# Nanobody variants against a DUF1508 domain-containing protein

The target was a DUF1508 domain-containing protein from Flavobacteriaceae.

Target sequence: MIKYFTDKSGNHAFKLESTNGNTLLESIPYTNKNDLEQVAATLNILVTKPLLFERKTNYKGEFLFMLKDDQGKVVGNSILYTSEAGMENGIKNLRNIVAPNTTSKP

Starting nanobody, numbered sequentially rather than by an antibody scheme: EVQLVESGGGVVQPGGSLRLSCAASGFTIRGYSLYWYRQAAGIERELIALISGRGYTDYVDSVKGRFTISRDNSENTMYLQMNSLRAEDTGLYYCTADKLSEGGRYSGYEDYWGQGTLVTVSS

This is the structural model for those sequences.
Amino acid sequence: MIKYFTDKSGNHAFKLESTNGNTLLESIPYTNKNDLEQVAATLNILVTKPLLFERKTNYKGEFLFMLKDDQGKVVGNSILYTSEAGMENGIKNLRNIVAPNTTSKP
Amino acid sequence: EVQLVESGGGVVQPGGSLRLSCAASGFTIRGYSLYWYRQAAGIERELIALISGRGYTDYVDSVKGRFTISRDNSENTMYLQMNSLRAEDTGLYYCTADKLSEGGRYSGYEDYWGQGTLVTVSS
């Protein structure tokens, strides 16, 4: 489920949530609502492309992923995971929520 | 009619090089993101490289430093230069296109798949 919100600075953003309401990915902030809407309209294509997910580990050994667009710009960041398996499950859940008929494709 | 036609595949020894071409007809590639996929026998297609309409490129780790994607909008063609080929690179190579537009519209051209071009790396 995608949820749109405005932060305290007046910037626009979205969250992608699991069916249980847990955040899977939060977008970067956008000063222009039209820019946010343009990005949101591409999400179903972006998540089908595994190359656009960048996996990272922070200094505490926690795992996260970023989703990028086809220009290499970050679209959003995941929550932190305590395991690689949890992070990979988060990617699968995100793809299922956004593009349910394409999650098994390269 | 709209077509993407892959060519340039062949049989090569490990360490060798090949240059694949993806020629488009029925539409212009200008403004499209273009992609190379490969498929080894018995597994699903794998996205290995992309080039955006503005020239941004990215690659999976297994081909970084060995493969170079490029495009020539005037020839309506995309290329994949493959160097230092390995047995693991053996497979059928496909190109595809989509238009992740500046307005956020998906064009649907992602479904344009050709027959592919076969790359066999064997000693």

All structures and outcomes described here were predicted computationally, and binding was never measured.

1. The first mutant carried Y56R in CDR2, replacing a tyrosine that rested against target loop residues Q71 and G72. The edit was expected to hurt, so the starting nanobody remained the working design. The mutant could not be placed reliably on the target. A flexible, charged arginine was probably a poor substitute for a flat ring lying along the loop.

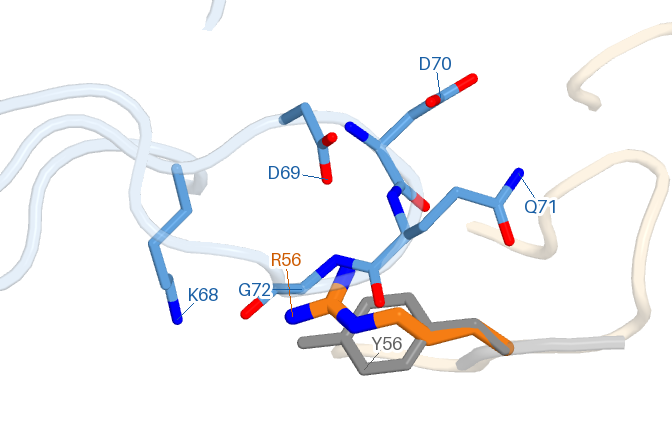
Y56R overlaid on the earlier pose near target K68 to G72, with the old side chain gray, the new one orange and target residues blue. Each close-up shows one of several predicted models, with close polar atoms joined by dashes; the text counts only contacts that most of the models share.

2. S33R altered a CDR1 serine that sat against target D70 and hydrogen-bonded to it. This edit was also expected to hurt, and the model gave no dependable binding pose. Although arginine can pair with aspartate, the space occupied by serine may have been too small for it.

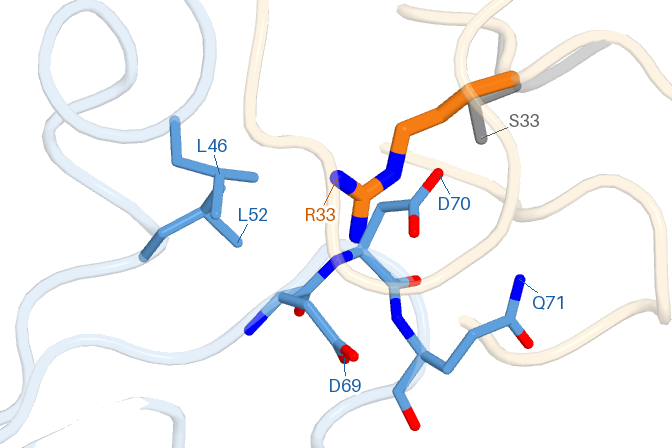
S33R overlaid on the earlier pose, with target L46, L52 and D69 to Q71.

3. Y56S exchanged the CDR2 ring that covered target Q71 and G72 for a small polar side chain. The substitution was expected to hurt. Its new contacts were uncertain, but the result suggested that a hydroxyl on a short side chain could not replace the surface and reach of tyrosine.

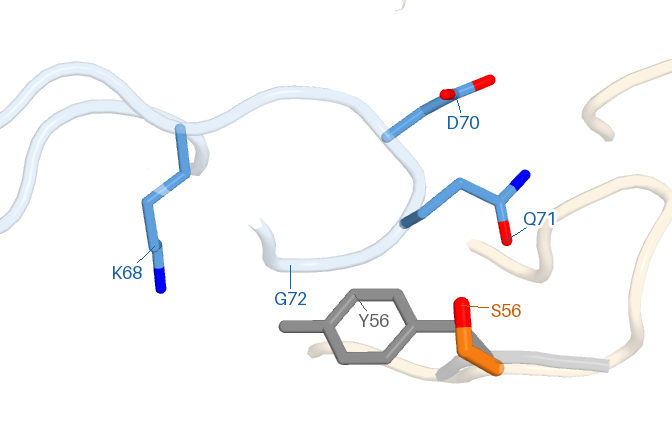
Y56S superimposed on the earlier pose beside target K68 and D70 to G72.

4. In CDR2, S52Q lengthened a residue that hydrogen-bonded to target Q71. Glutamine was expected to hurt and was not retained. No reliable complex emerged; the amide could still form hydrogen bonds, but perhaps extended too far for such a close partner.

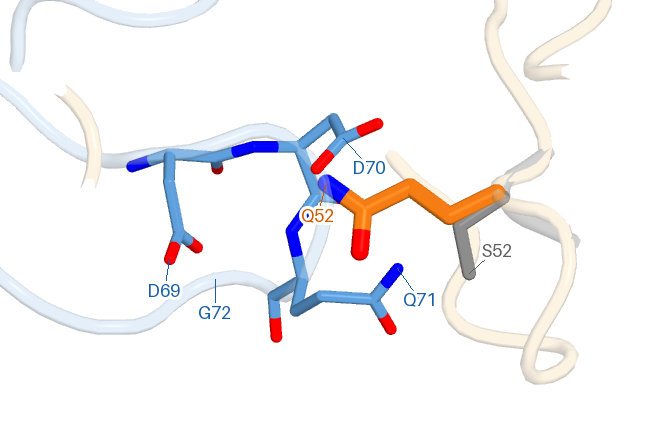
S52Q placed on the earlier pose next to target D69 to G72.

5. D98E added a methylene to a CDR3 aspartate that formed a salt bridge with target K49 and lay near the like-charged target D70. Despite preserving the charge, it was expected to hurt. The binding geometry was unresolved, although a longer acid might have aligned less well with the lysine or approached the target's aspartate too closely.

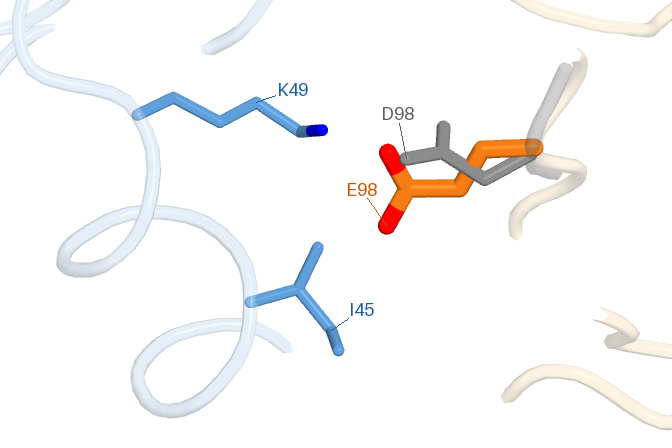
D98E overlaid on the earlier pose with target I45 and K49.

6. G53D introduced a side chain at a CDR2 position that had only grazed target Q71. The edit was expected to help, and this mutant became the working design. The new aspartate hydrogen-bonded to target Q71, plausibly securing a loop residue already engaged by binder S52.

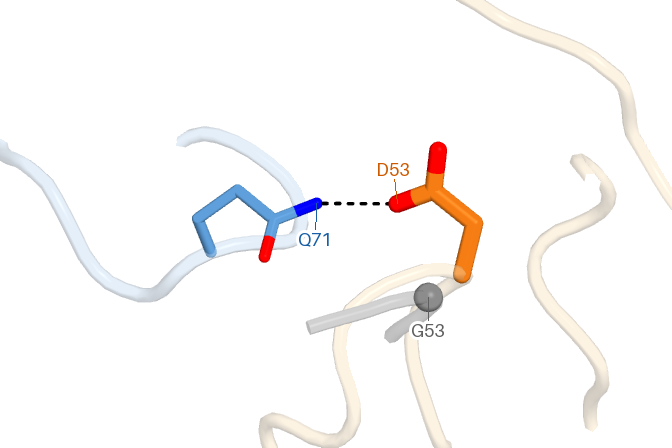
G53D beside target Q71.

7. Y56H put a smaller ring in place of the CDR2 tyrosine, which now lay against target D70, Q71 and G72. Relative to the new working design, it was expected to hurt severely. The mutant had no trustworthy pose. Aromatic character alone appeared insufficient, perhaps because the more polar histidine would cover less of the loop.

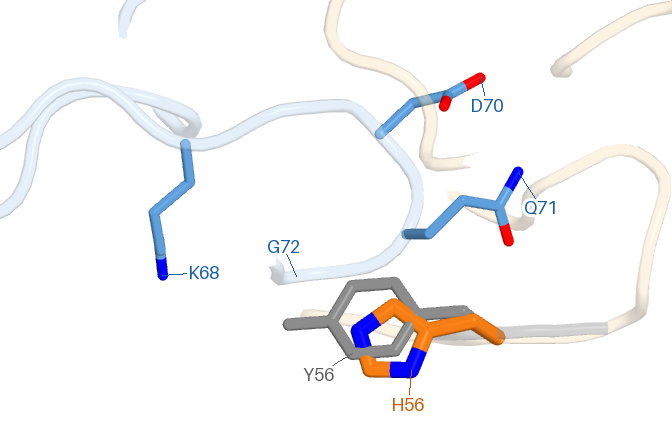
Y56H superimposed on the earlier pose near target K68 and D70 to G72.

8. Y56R was tried again, now alongside binder D53, removing the ring that contacted target D70, Q71 and G72. Here it was expected to hurt greatly, and its placement was again uncertain. The added hydrogen bond elsewhere in CDR2 had apparently not made the tyrosine dispensable.

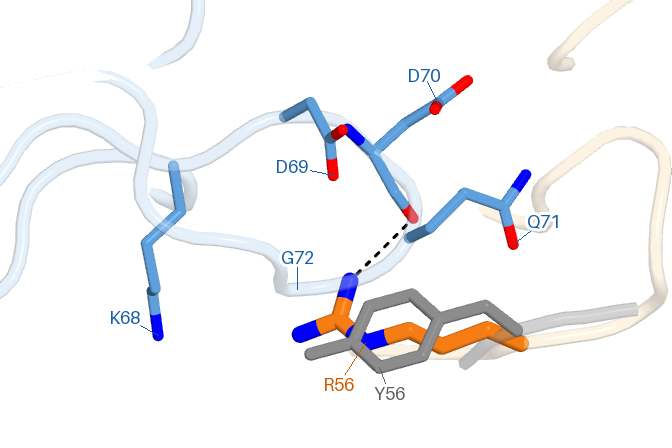
Y56R with target residues K68 to G72.

9. E102G removed an acidic CDR3 side chain that had no persistent contact with the target. The change was expected to help and was carried forward. Glycine made no consistent contact either, so the contacts did not explain the gain. Greater backbone freedom or the loss of a negative charge may have contributed.

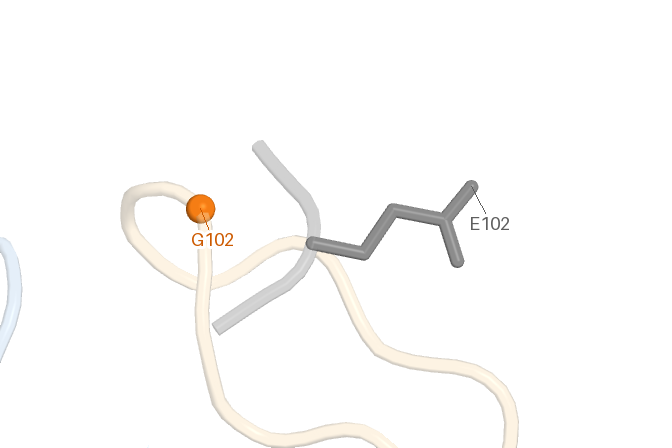
E102G with the old binder laid onto the new pose and no target residue near enough to draw.

10. K99R exchanged one basic residue for another at a CDR3 position with no stable target partner. This conservative edit was expected to hurt badly, and the model found no convincing pose. No lost contact of the lysine accounted for the result, although the bulkier guanidinium might have disturbed the loop between binder D98 and L100.

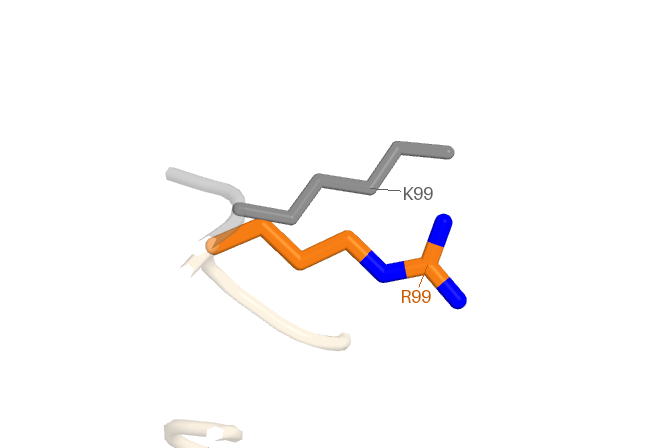
K99R overlaid on the earlier pose, with no target residue close enough to show.

11. D111E extended a CDR3 aspartate that only brushed target K105. Expected to help, the edit joined the working design. Glutamate formed a salt bridge with that lysine, probably owing to its longer reach. Elsewhere, binder Y109 replaced Y106 against target I45, binder S52 gained packing against target Q71, and binder D98 again lay near target D70. The benefit may therefore have involved a wider adjustment.

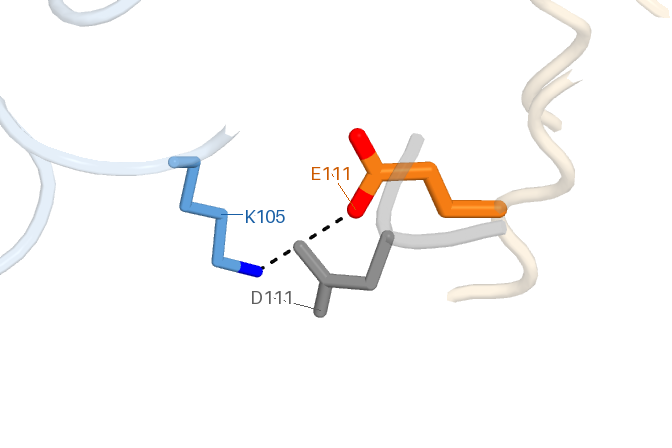
D111E beside target K105, with the old binder laid onto the new pose.

12. L100T substituted threonine for a CDR3 leucine that leaned on target I45 and D70. The edit was expected to hurt substantially. Threonine still touched target I45 and gained a hydrogen bond to target D70, but that bond seemingly could not compensate for the smaller nonpolar surface offered to the target helix.

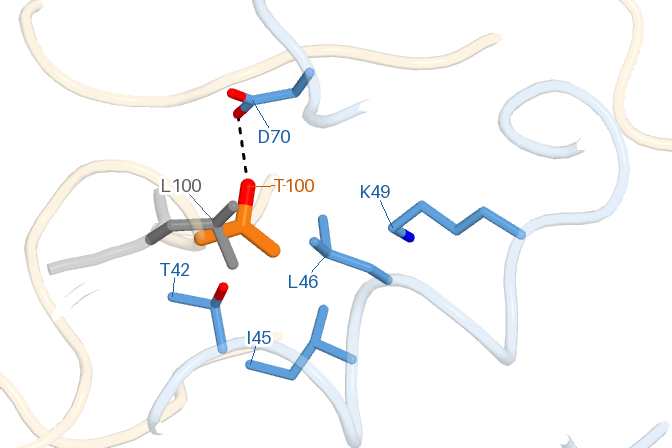
L100T among target T42, I45, L46, K49 and D70.

13. S101P changed the adjacent CDR3 serine, which made no lasting target contact. Proline was expected to help and was adopted into the working design. Its ring settled against target I45, extending the nonpolar contact beside binder L100. It may also have stiffened the loop in a suitable shape.

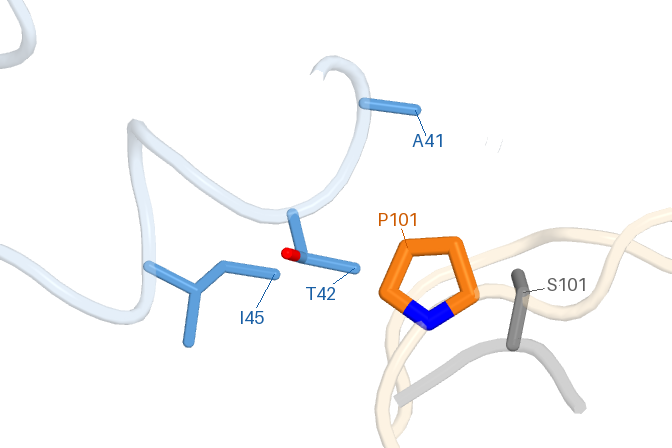
S101P next to target A41, T42 and I45.

14. S52Y placed an aromatic residue where the CDR2 serine hydrogen-bonded to target Q71. It was expected to hurt considerably, and no dependable arrangement of the complex was obtained. Together with the glutamine mutant, this suggested that the position had little room for a larger side chain, even one capable of hydrogen bonding.

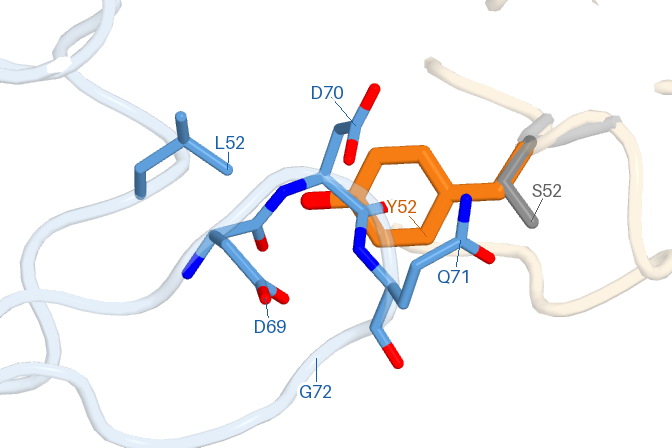
S52Y superimposed on the earlier pose with target L52 and D69 to G72.

15. Y56T replaced the CDR2 tyrosine, which by then hydrogen-bonded to target K68 as well as covering target Q71 and G72. Threonine was expected to hurt greatly. Of those three partners it retained only Q71, while binder L100 also lost contact with target T42. As with the other substitutions here, the likely cost was the loss of a broad, rigid side chain spanning the loop.

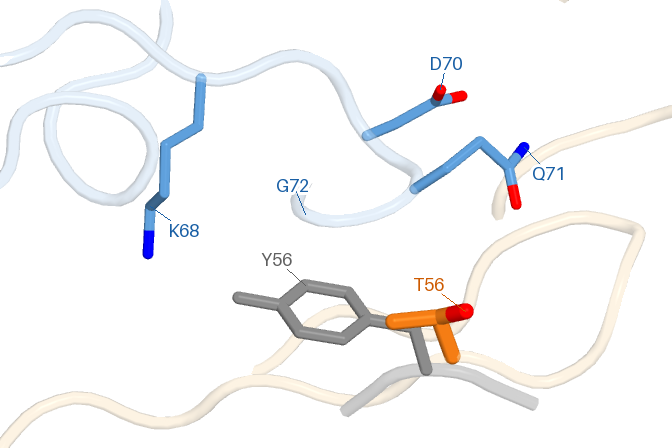
Y56T beside target K68 and D70 to G72.

16. D53N neutralized the CDR2 aspartate that hydrogen-bonded to target Q71. The edit was expected to make little difference, and the working design kept aspartate. Asparagine preserved the bond, suggesting that the charge was unnecessary. Binder framework residues Y94 and W113 gained contacts with target P106 and K105, respectively, without an evident net benefit.

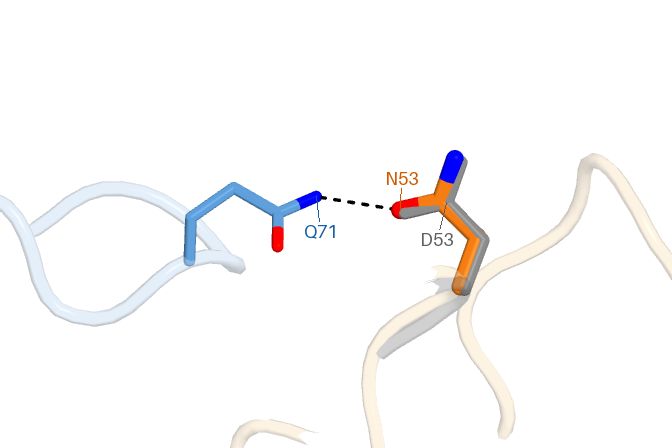
D53N next to target Q71.

17. D53S shortened the same CDR2 hydrogen-bond partner of target Q71. Serine was expected neither to help nor to hurt appreciably, leaving the working design unchanged. It too formed the hydrogen bond, which supported the inference that a small polar side chain mattered more than its exact identity.

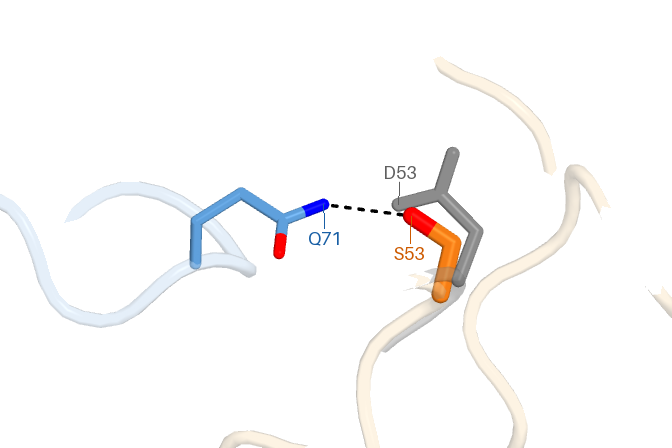
D53S next to target Q71.

The best design overall combined G53D, S101P, E102G and D111E. Together these edits were expected to help greatly relative to the starting nanobody, and the interface was predicted with confidence.

Final sequence: EVQLVESGGGVVQPGGSLRLSCAASGFTIRGYSLYWYRQAAGIERELIALISDRGYTDYVDSVKGRFTISRDNSENTMYLQMNSLRAEDTGLYYCTADKLPGGGRYSGYEEYWGQGTLVTVSS

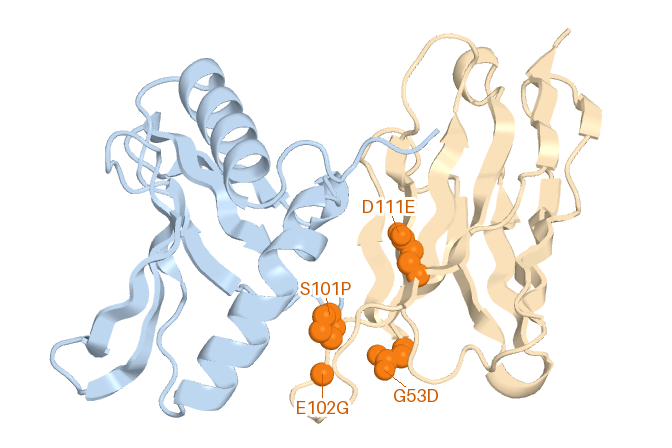
The whole final complex, with the target pale blue, the binder pale orange and side chains that differ from the start shown as orange spheres.

The predictions favored a binder that fitted closely around the target's D70–G72 loop. Small hydrogen-bonding side chains suited this region: binder S33 engaged target D70, while binder S52 and an aspartate, asparagine or serine at position 53 engaged target Q71. Binder Y56 covered the loop and reached target K68, and tyrosine was preferred to arginine, serine, histidine and threonine. Nearby, binder D98 and D58 formed salt bridges with target K49 and K68, respectively, and binder Y35, L47 and L50 rested on the patch formed by target K49 and L51. Of these five binder residues only D98 was varied, and the shorter acid was preferred.

Along the target helix bearing T42, I45 and L46, the predictions favored nonpolar CDR3 side chains, namely leucine at 100 and proline at 101, with binder Y109 also touching target I45. Glycine at binder position 102 and glutamate at 111 were preferred too, although the salt bridge to target K105 was not among the final contacts. The changes to avoid, according to the models, were enlarging binder S33 or S52, replacing Y56, lengthening D98, trading L100 for a smaller polar residue, and substituting arginine for K99.